# Fitting a nanobody to the helices of CheX

One asparagine stands out on this face of the bacterial chemotaxis protein CheX. It sits on a helix, where our starting nanobody meets it with two backbone hydrogen bonds from a single loop.

The target, CheX from Micrococcales: MTNASPIEAEYLDSIVSTVWESLFGEPTVATPASPAPPDSVRAQVDIRGSWSGSVVVSCTRDVASGLTRDLLALPPDLPPAPDEVRDALGEIANIVAGNVKSLLPDHATLGLPEVHQDGSAEPSGPDTVAATYLATAGNLRVAVTTLEDPR

The starting nanobody: QVQLQESGGGLVQAGGSLRLSCAASGRLFSKMNVGWFRQAPGKEREFVTAISGKGDTTNYADSVKGRFTISRDNAKNTAYLQMNSLKPEDTAVYYCAGLFGIFGISEHDYDYWGQGTQVTVSS

Folding the sequences together gives this model.
């Protein structure tokens, strides 16, 4: 079964901008995708339906901590707990994935967020649409990859 | 993750009023767009109304405009649906639903759902 990507870069930029305005009250600036740095944290949410794919949000540990503090309104001078970072980044990925899902013509479902802080590789392939977004907390990479071999 | 629970359903005579509540867990409620959907027996679930996270944007289905009012109290993590001038055709299970980012009116757009509360309007 062949899946075609439902999304082009301008749609991804619009989704991320909408989500950031909703969650953080701020704009983002889209730039060409940059490789994730070695200390990156990533959150992945799979979408399953007539199209299947993955949404991945990646950023440095420091950016992830900043996003977590902002989302949960935590004190600015205390590091968030590791499980708070996992939950916040997972929720951000889930929200971005939900907005991607809303562009699909048919019903689709979201998998549970998986958060990796160990440097493991993200899904990739020729049908990946990705960009790096500049935000107050720092840079984050968002990628949408079509899964051609459903598991 | 945000969890939603409806309350306030019941039996009411035509022309009467009810107020439904949607209580949310967690710290993200003020960022979440809230929608109300309803499903009558034998029918598909349909959009009723929605309110943005800040409460500054609302949308109403034509069938409920002027009779229903959506509101929210972010300090209490709760959204409300005030239903006035109720009609027998308003009889349904009413669902509270949540969505971040886009402000949608399709049930497909909503990722968080309550269990539903029954509203029955007798003639």
């Amino acid at each position: 079964m062949t899946n075609a990507s439902p999304i082009e870069a301008e749609y991804l930029d619009s989704i991320v901008s909408t989500v950031w305005e909703s969650l953080f009250g701020e704009p983002t600036v889209a730039t060409p995708a940059s490789p994730a740095p070695p200390d990156s944290v990533r959150a992945q949410v799979d979408i399953r339906g007539s199209w299947s794919g993955s949404v991945v949000v990646s950023c440095t540990r420091d950016v992830a901590s900043g996003l977590t503090r902002d989302l949960l309104a935590l004190p600015p001078d205390l590091p968030p707990a590791p499980d708070e970072v996992r939950d916040a980044l997972g929720e951000i990925a889930n929200i971005v994935a939900g907005n991607v899902k809303s562009l699909l013509p048919d019903h689709a479902t979201l998998g549970l967020p998986e958060v990796h802080q160990d440097g493991s590789a993200e899904p990739s392939g020729p049908d990946t649409v990705a960009a790096t977004y500049l935000a107050t907390a720092g840079n984050l990479r968002v990628a949408v990859t079509t899964l051609e071999d459903p598991r | 993750q945000v969890q939603l629970q409806e309350s306030g359903g019941g039996l009411v005579q035509a022309g009467g009023s009810l107020r439904l509540s949607c209580a949310a867990s967690g710290r993200l409620f003020s960022k979440m767009n809230v929608g109300w959907f309803r499903q009558a027996p034998g029918k598909e679930r349909e959009f009723v109304t929605a309110i943005s996270g800040k409460g500054d944007t609302t949308n109403y289905a034509d069938s409920v405009k002027g009779r229903f009012t959506i509101s929210r109290d972010n300090a209490k993590n709760t959204a409300y649906l005030q239903m006035n001038s109720l009609k027998p055709e308003d009889t349904a299970v009413y669902y509270c639903a949540g969505l971040f980012g886009i402000f949608g009116i399709s049930e497909h757009d909503y990722d968080y759902w309550g269990q539903g509360t029954q509203v029955t309007v007798s003639s």

That asparagine is the target's N99, and its partners are the binder's F100 and I102 in CDR3. Nearby lie the target's hydrophobic L23, L71 and I95 and its charged E91 and K101. Numbering runs sequentially along each chain rather than following an antibody scheme.

All structures and binding changes here are computed, not measured. Each round mutates the binder and compares the result with the baseline, the best design so far.

## Round 1: L28W

What does a tryptophan do at position 28 of CDR1?

Prediction: L28W ranks lower than the baseline. The leucine rests against the target's L71 and E91. Tryptophan keeps both and also reaches L23, A88 and I95, so the extra contact does not explain the result. The large ring may simply be an awkward fit.

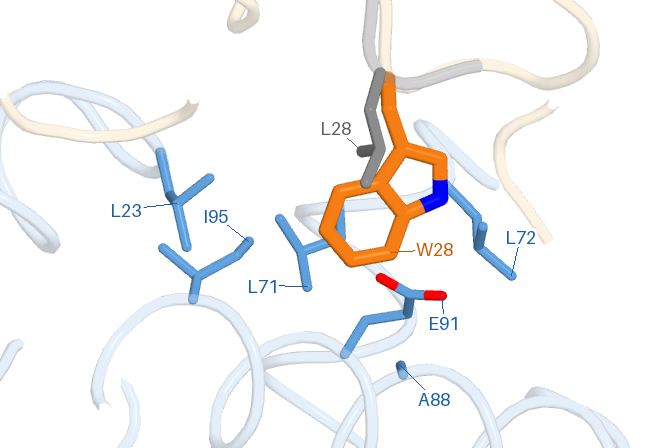
L28W near the target's L23, L71, E91 and I95, with the old side chain in gray, the new one in orange and target residues in blue. Each close-up shows one of several predicted models, with close polar atoms joined by dashes; a bond that most other predictions lack is treated as absent in the text.

## Round 2: L28D

How does aspartate fare in the same place?

Prediction: L28D is expected to impair binding severely, and no reliable pose emerges. A plausible reason is that it removes a hydrophobic partner for the target's L71 while bringing a negative charge close to E91.

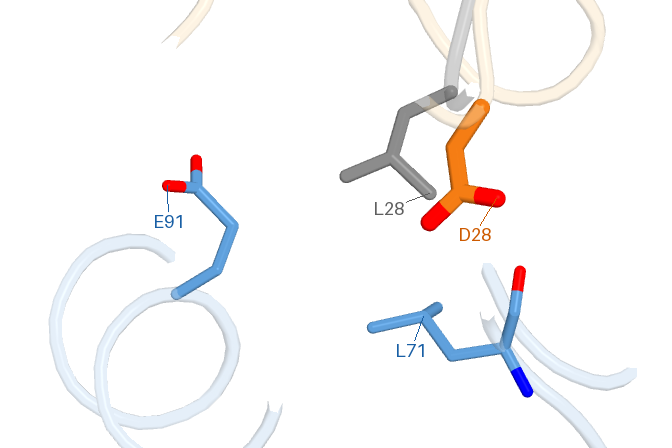
L28D laid onto the baseline pose, beside the target's L71 and E91.

## Round 3: F100R and G101R

What happens with two arginines in CDR3?

Prediction: The pair ranks far lower, with no convincing placement on CheX. In the baseline, F100 lies against the target's L23 and I95, while G101 just grazes T18, S22 and N99. Long, charged side chains probably suit neither a hydrophobic patch nor a close backbone approach, but the two effects cannot be separated here.

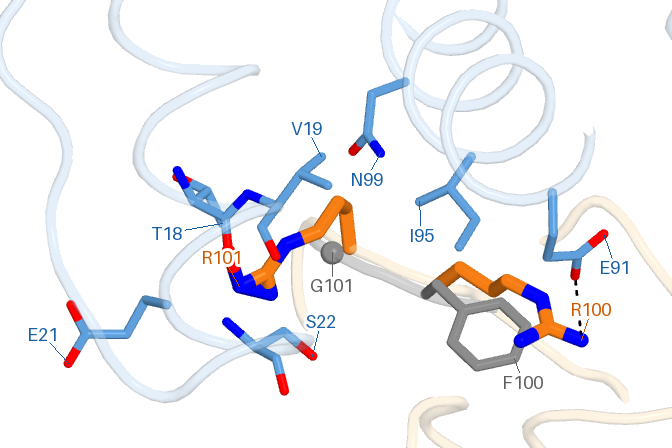
F100R and G101R among the target's T18, S22, I95 and N99.

## Round 4: G53W and H108N

What comes of tryptophan in CDR2 together with asparagine in CDR3?

Prediction: The combination is expected to improve binding and becomes the baseline. G53 has no lasting contact, whereas W53 leans on the target's S22, which the binder's K31 now touches too. N108 keeps the histidine's backbone hydrogen bond to the target's K101 and its hydrogen bond to H107. It gives up a second bond to K101 and the packing against H107. Either mutation, or both, could account for the gain.

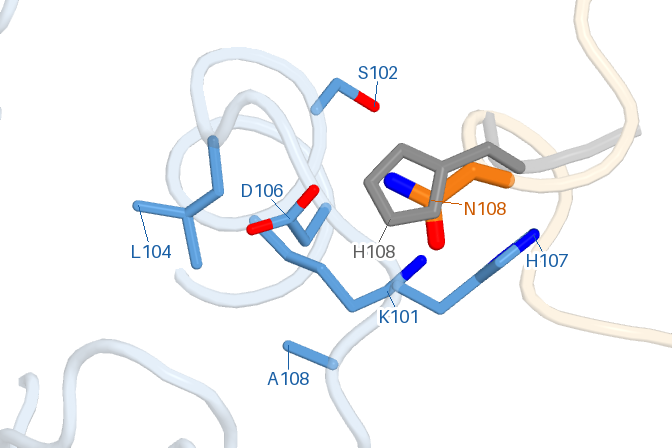
H108N beside the target's K101, S102, D106 and H107.

## Round 5: I102L and Y112P

How do leucine and proline work together in CDR3?

Prediction: Computed affinity decreases, so neither is kept. L102 retains the backbone bond to the target's N99, but its packing shifts from N99 to T18. Proline cannot supply the tyrosine's hydrogen bonds to E91 and N94, and the binder's D111 loses its salt bridge to K101. New contacts from CDR2 to the target's E21, including a salt bridge from K54, apparently fail to compensate.

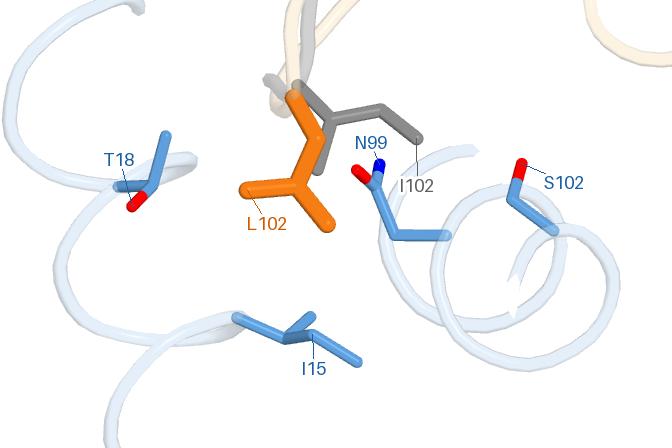
I102L near the target's I15, T18 and N99.

## Round 6: Y112E

What about glutamate at position 112?

Prediction: Y112E ranks far below the baseline. The hydrogen bonds to the target's E91 and N94 disappear, and the binder's F100 loses touch with L23, although W53 reaches E21. Glutamate finds no stable partner, perhaps because E91 repels it.

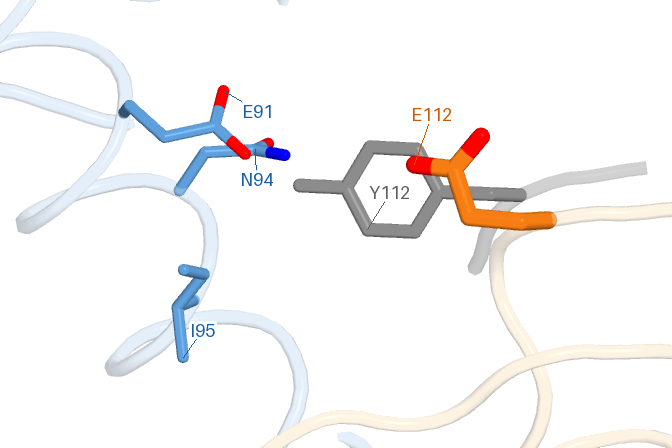
Y112E near the target's E91, N94 and I95.

## Round 7: D109H

What does histidine do at position 109 of CDR3?

Prediction: D109H is expected to weaken binding and is dropped. Aspartate forms a hydrogen bond with the target's S102, while histidine merely presses against it. Either the lost bond or the added bulk could be responsible.

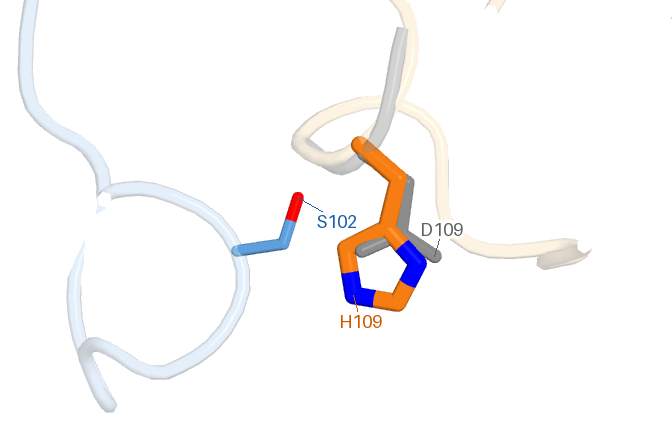
D109H beside the target's S102.

## Round 8: F100I

How does isoleucine compare with phenylalanine at position 100?

Prediction: F100I ranks higher and is carried forward. Isoleucine preserves the packing on the target's L23 and I95 and the backbone bond to N99. The changes come elsewhere: the binder's W53 gains contact with E21 and a hydrogen bond to S22, and I102 trades packing on N99 for I15. Hydrogen bonds from N108 to H107 and from Y112 to N94 are lost. The smaller, branched side chain may let the loops settle more comfortably against the helices.

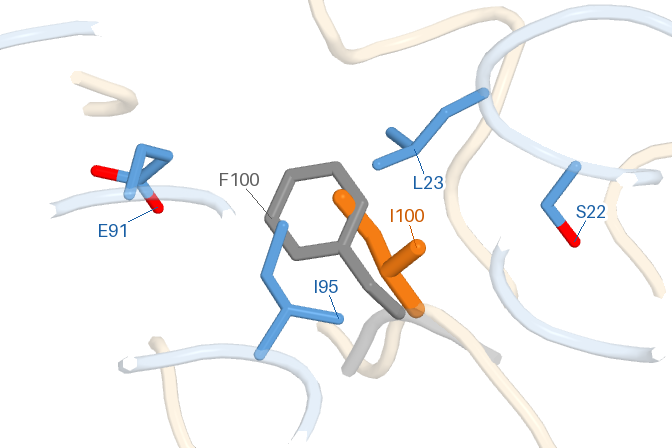
F100I among the target's S22, L23, E91 and I95.

## Round 9: I100Q and G101K

What follows from glutamine and lysine at these neighboring positions?

Prediction: The pair is expected to be highly damaging, and the complex has no dependable pose. Glutamine would put a polar amide against the target's L23 and I95. Lysine would need room where glycine skims T18, V19, S22 and N99. As in round 3, the blame cannot be divided.

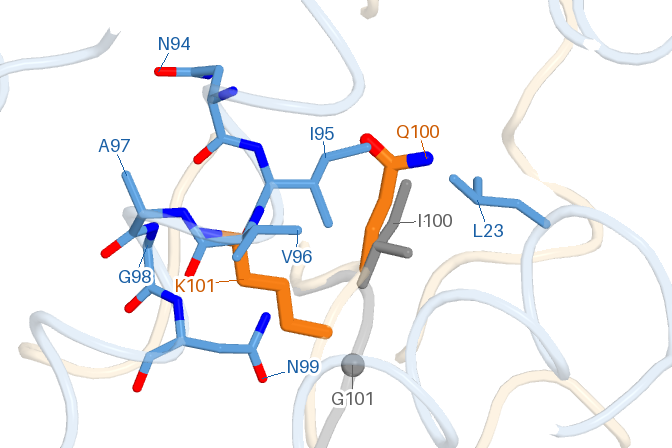
I100Q and G101K laid onto the baseline pose, near the target's L23, I95, G98 and N99.

## Round 10: I102L

How does leucine at 102 behave on its own?

Prediction: I102L ranks lower, and isoleucine stays. In this baseline, I102 spans the target's S14, I15 and T18. Leucine keeps only T18, along with the backbone bond to N99. The two residues are isomers, so where the side chain branches probably decides how well it covers this helix.

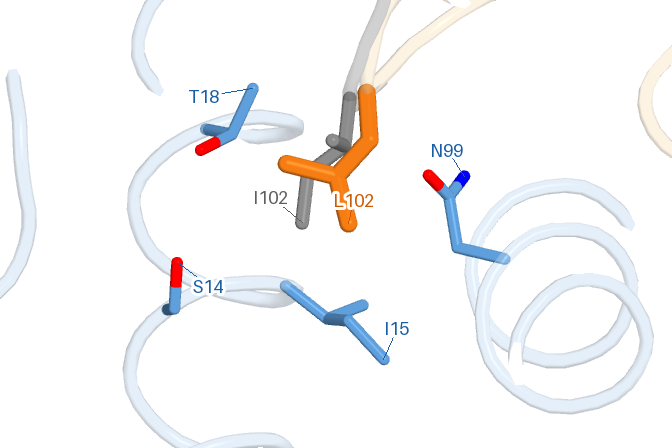
I102L beside the target's S14, I15, T18 and N99.

## Round 11: W53A and I100V

What happens when positions 53 and 100 both shrink?

Prediction: Modelled affinity falls, leaving the baseline in place. Alanine loses all of the tryptophan's contacts with the target's E21 and S22, while valine retains the same partners as isoleucine. The binder's K31 also slips off S22, and I102 off I15 and T18, though Y112 gains packing on E91. The lost ring is a tempting explanation, but valine may contribute too.

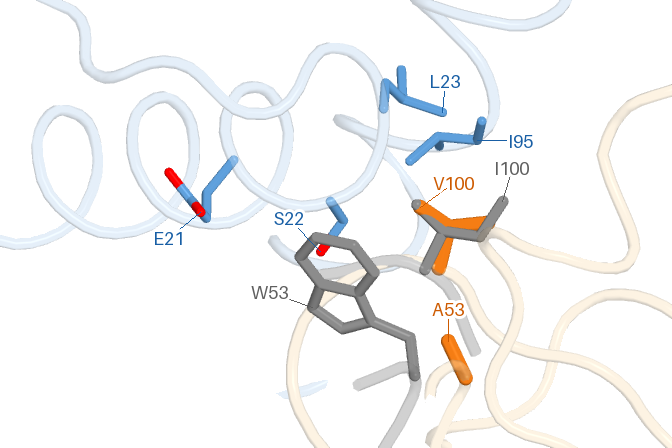
W53A and I100V with the target's E21, S22, L23 and I95.

## Round 12: D111I

What does isoleucine do in place of aspartate at position 111 of CDR3?

Prediction: D111I is expected to strengthen binding and joins the baseline. It exchanges a salt bridge with the target's K101 for packing against N94 and I95. The binder's Y112 also settles onto E91, while W53 leaves E21. Exposed salt bridges often contribute little because water competes for both charges, so covering more of the helix may be the better bargain.

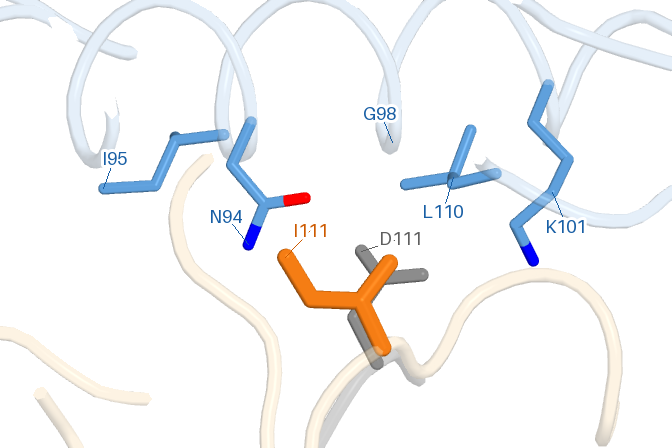
D111I near the target's N94, I95, G98 and K101.

## Round 13: D109S

How does serine fare at position 109?

Prediction: D109S is tolerated in the model, ranking about level with the baseline, which keeps its aspartate. Serine only brushes the target's S102, and the binder's N108 picks up a hydrogen bond to the backbone of D106. The bond to S102 therefore looks dispensable, which suggests that bulk is histidine's problem in round 7.

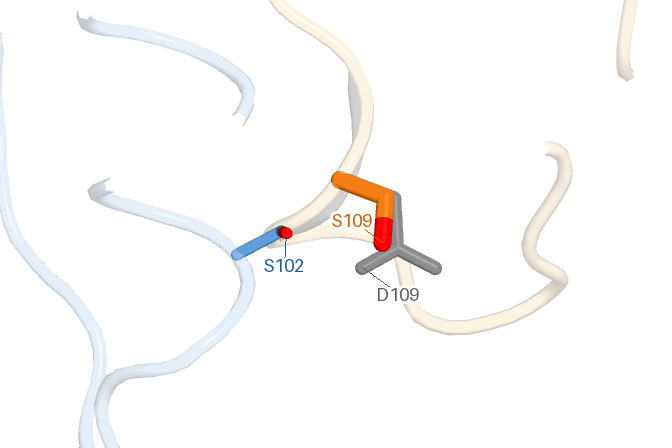
D109S beside the target's S102.

## Round 14: L28V

What does valine do at position 28?

Prediction: L28V ranks lower and is set aside. Valine makes no consistent contact with the target's L71 or E91, and the binder's K31 loses its hydrogen bond to the backbone of L23. With tryptophan and aspartate also ranking lower, this spot seems to favor a hydrophobic side chain of leucine's size.

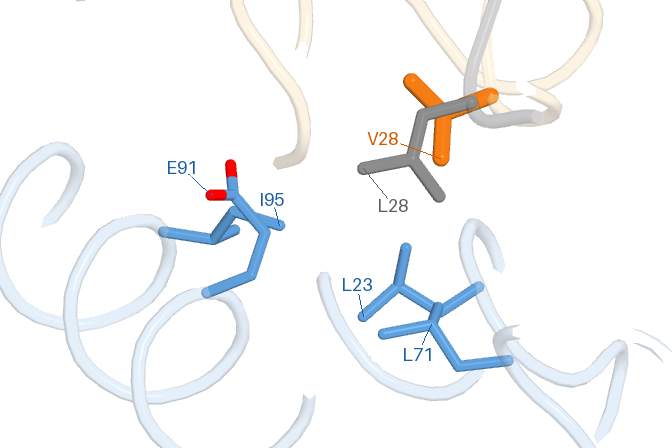
L28V near the target's L23, L71, E91 and I95.

## Round 15: G101S

What is the effect of serine alone at position 101?

Prediction: Computed affinity drops sharply with G101S, and no trustworthy pose remains. Glycine lies close to the target's T18, V19, S22 and N99, between the two binder residues that bond to N99. There may be no room for a side chain, or the loop may need backbone angles that only glycine adopts easily. Either could also explain rounds 3 and 9.

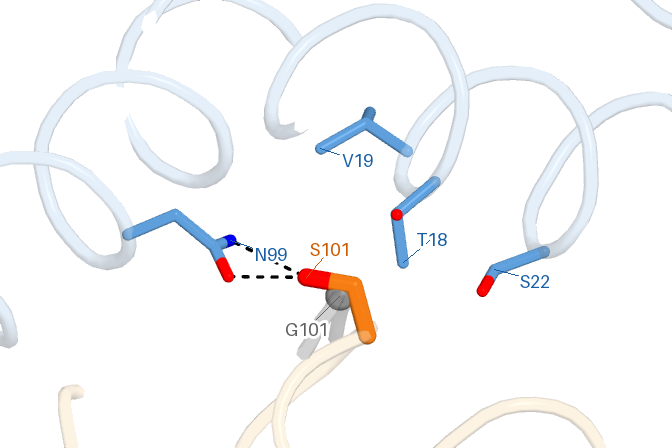
G101S among the target's T18, V19, S22 and N99.

## Round 16: I100L

How does leucine compare with isoleucine at position 100?

Prediction: I100L ranks far lower and is rejected. No reliable pose shows what becomes of the contacts with the target's L23, I95 and N99. Phenylalanine and valine both keep them, so neither size nor branching alone explains this result.

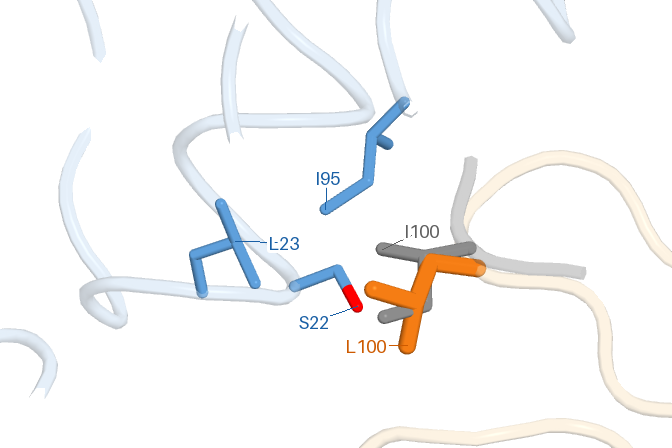
I100L beside the target's S22, L23 and I95.

## The resulting design

The best design is the baseline from round 12: QVQLQESGGGLVQAGGSLRLSCAASGRLFSKMNVGWFRQAPGKEREFVTAISWKGDTTNYADSVKGRFTISRDNAKNTAYLQMNSLKPEDTAVYYCAGLIGIFGISENDYIYWGQGTQVTVSS

It carries G53W, F100I, H108N and D111I, ranks far higher than the starting nanobody, and has a confidently predicted interface.

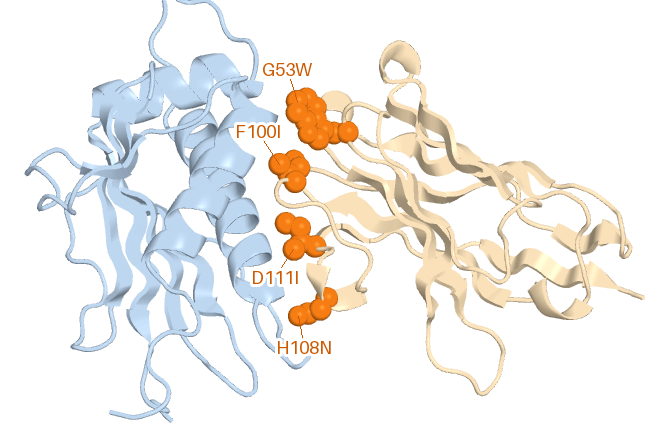
The final complex, with the target in pale blue, the binder in pale orange and the side chains that differ from the start as orange spheres.

## What CheX wants from a binder

The predictions favor a CDR3 with isoleucine, glycine and isoleucine at positions 100 to 102. I100 covers the target's L23 and I95, I102 covers I15 and T18, and both bond to N99 through their backbones. Further along, they prefer isoleucine at 111 against N94 and I95, and tyrosine at 112 to bond with E91. Position 109 accepts a small polar residue.

In CDR1, leucine is favored at 28, against the target's L71 and E91, flanked by R27 and K31 bonding to the backbones of L72 and L23. W53 on the target's S22 and N108 at K101 are favored as a pair, with their separate contributions unresolved.

The predictions argue against replacing G101, putting acidic residues at 28 or 112 near the target's E91, or placing histidine at 109. Even conservative swaps need care: valine at 28 and leucine at 100 or 102 are all predicted to weaken binding.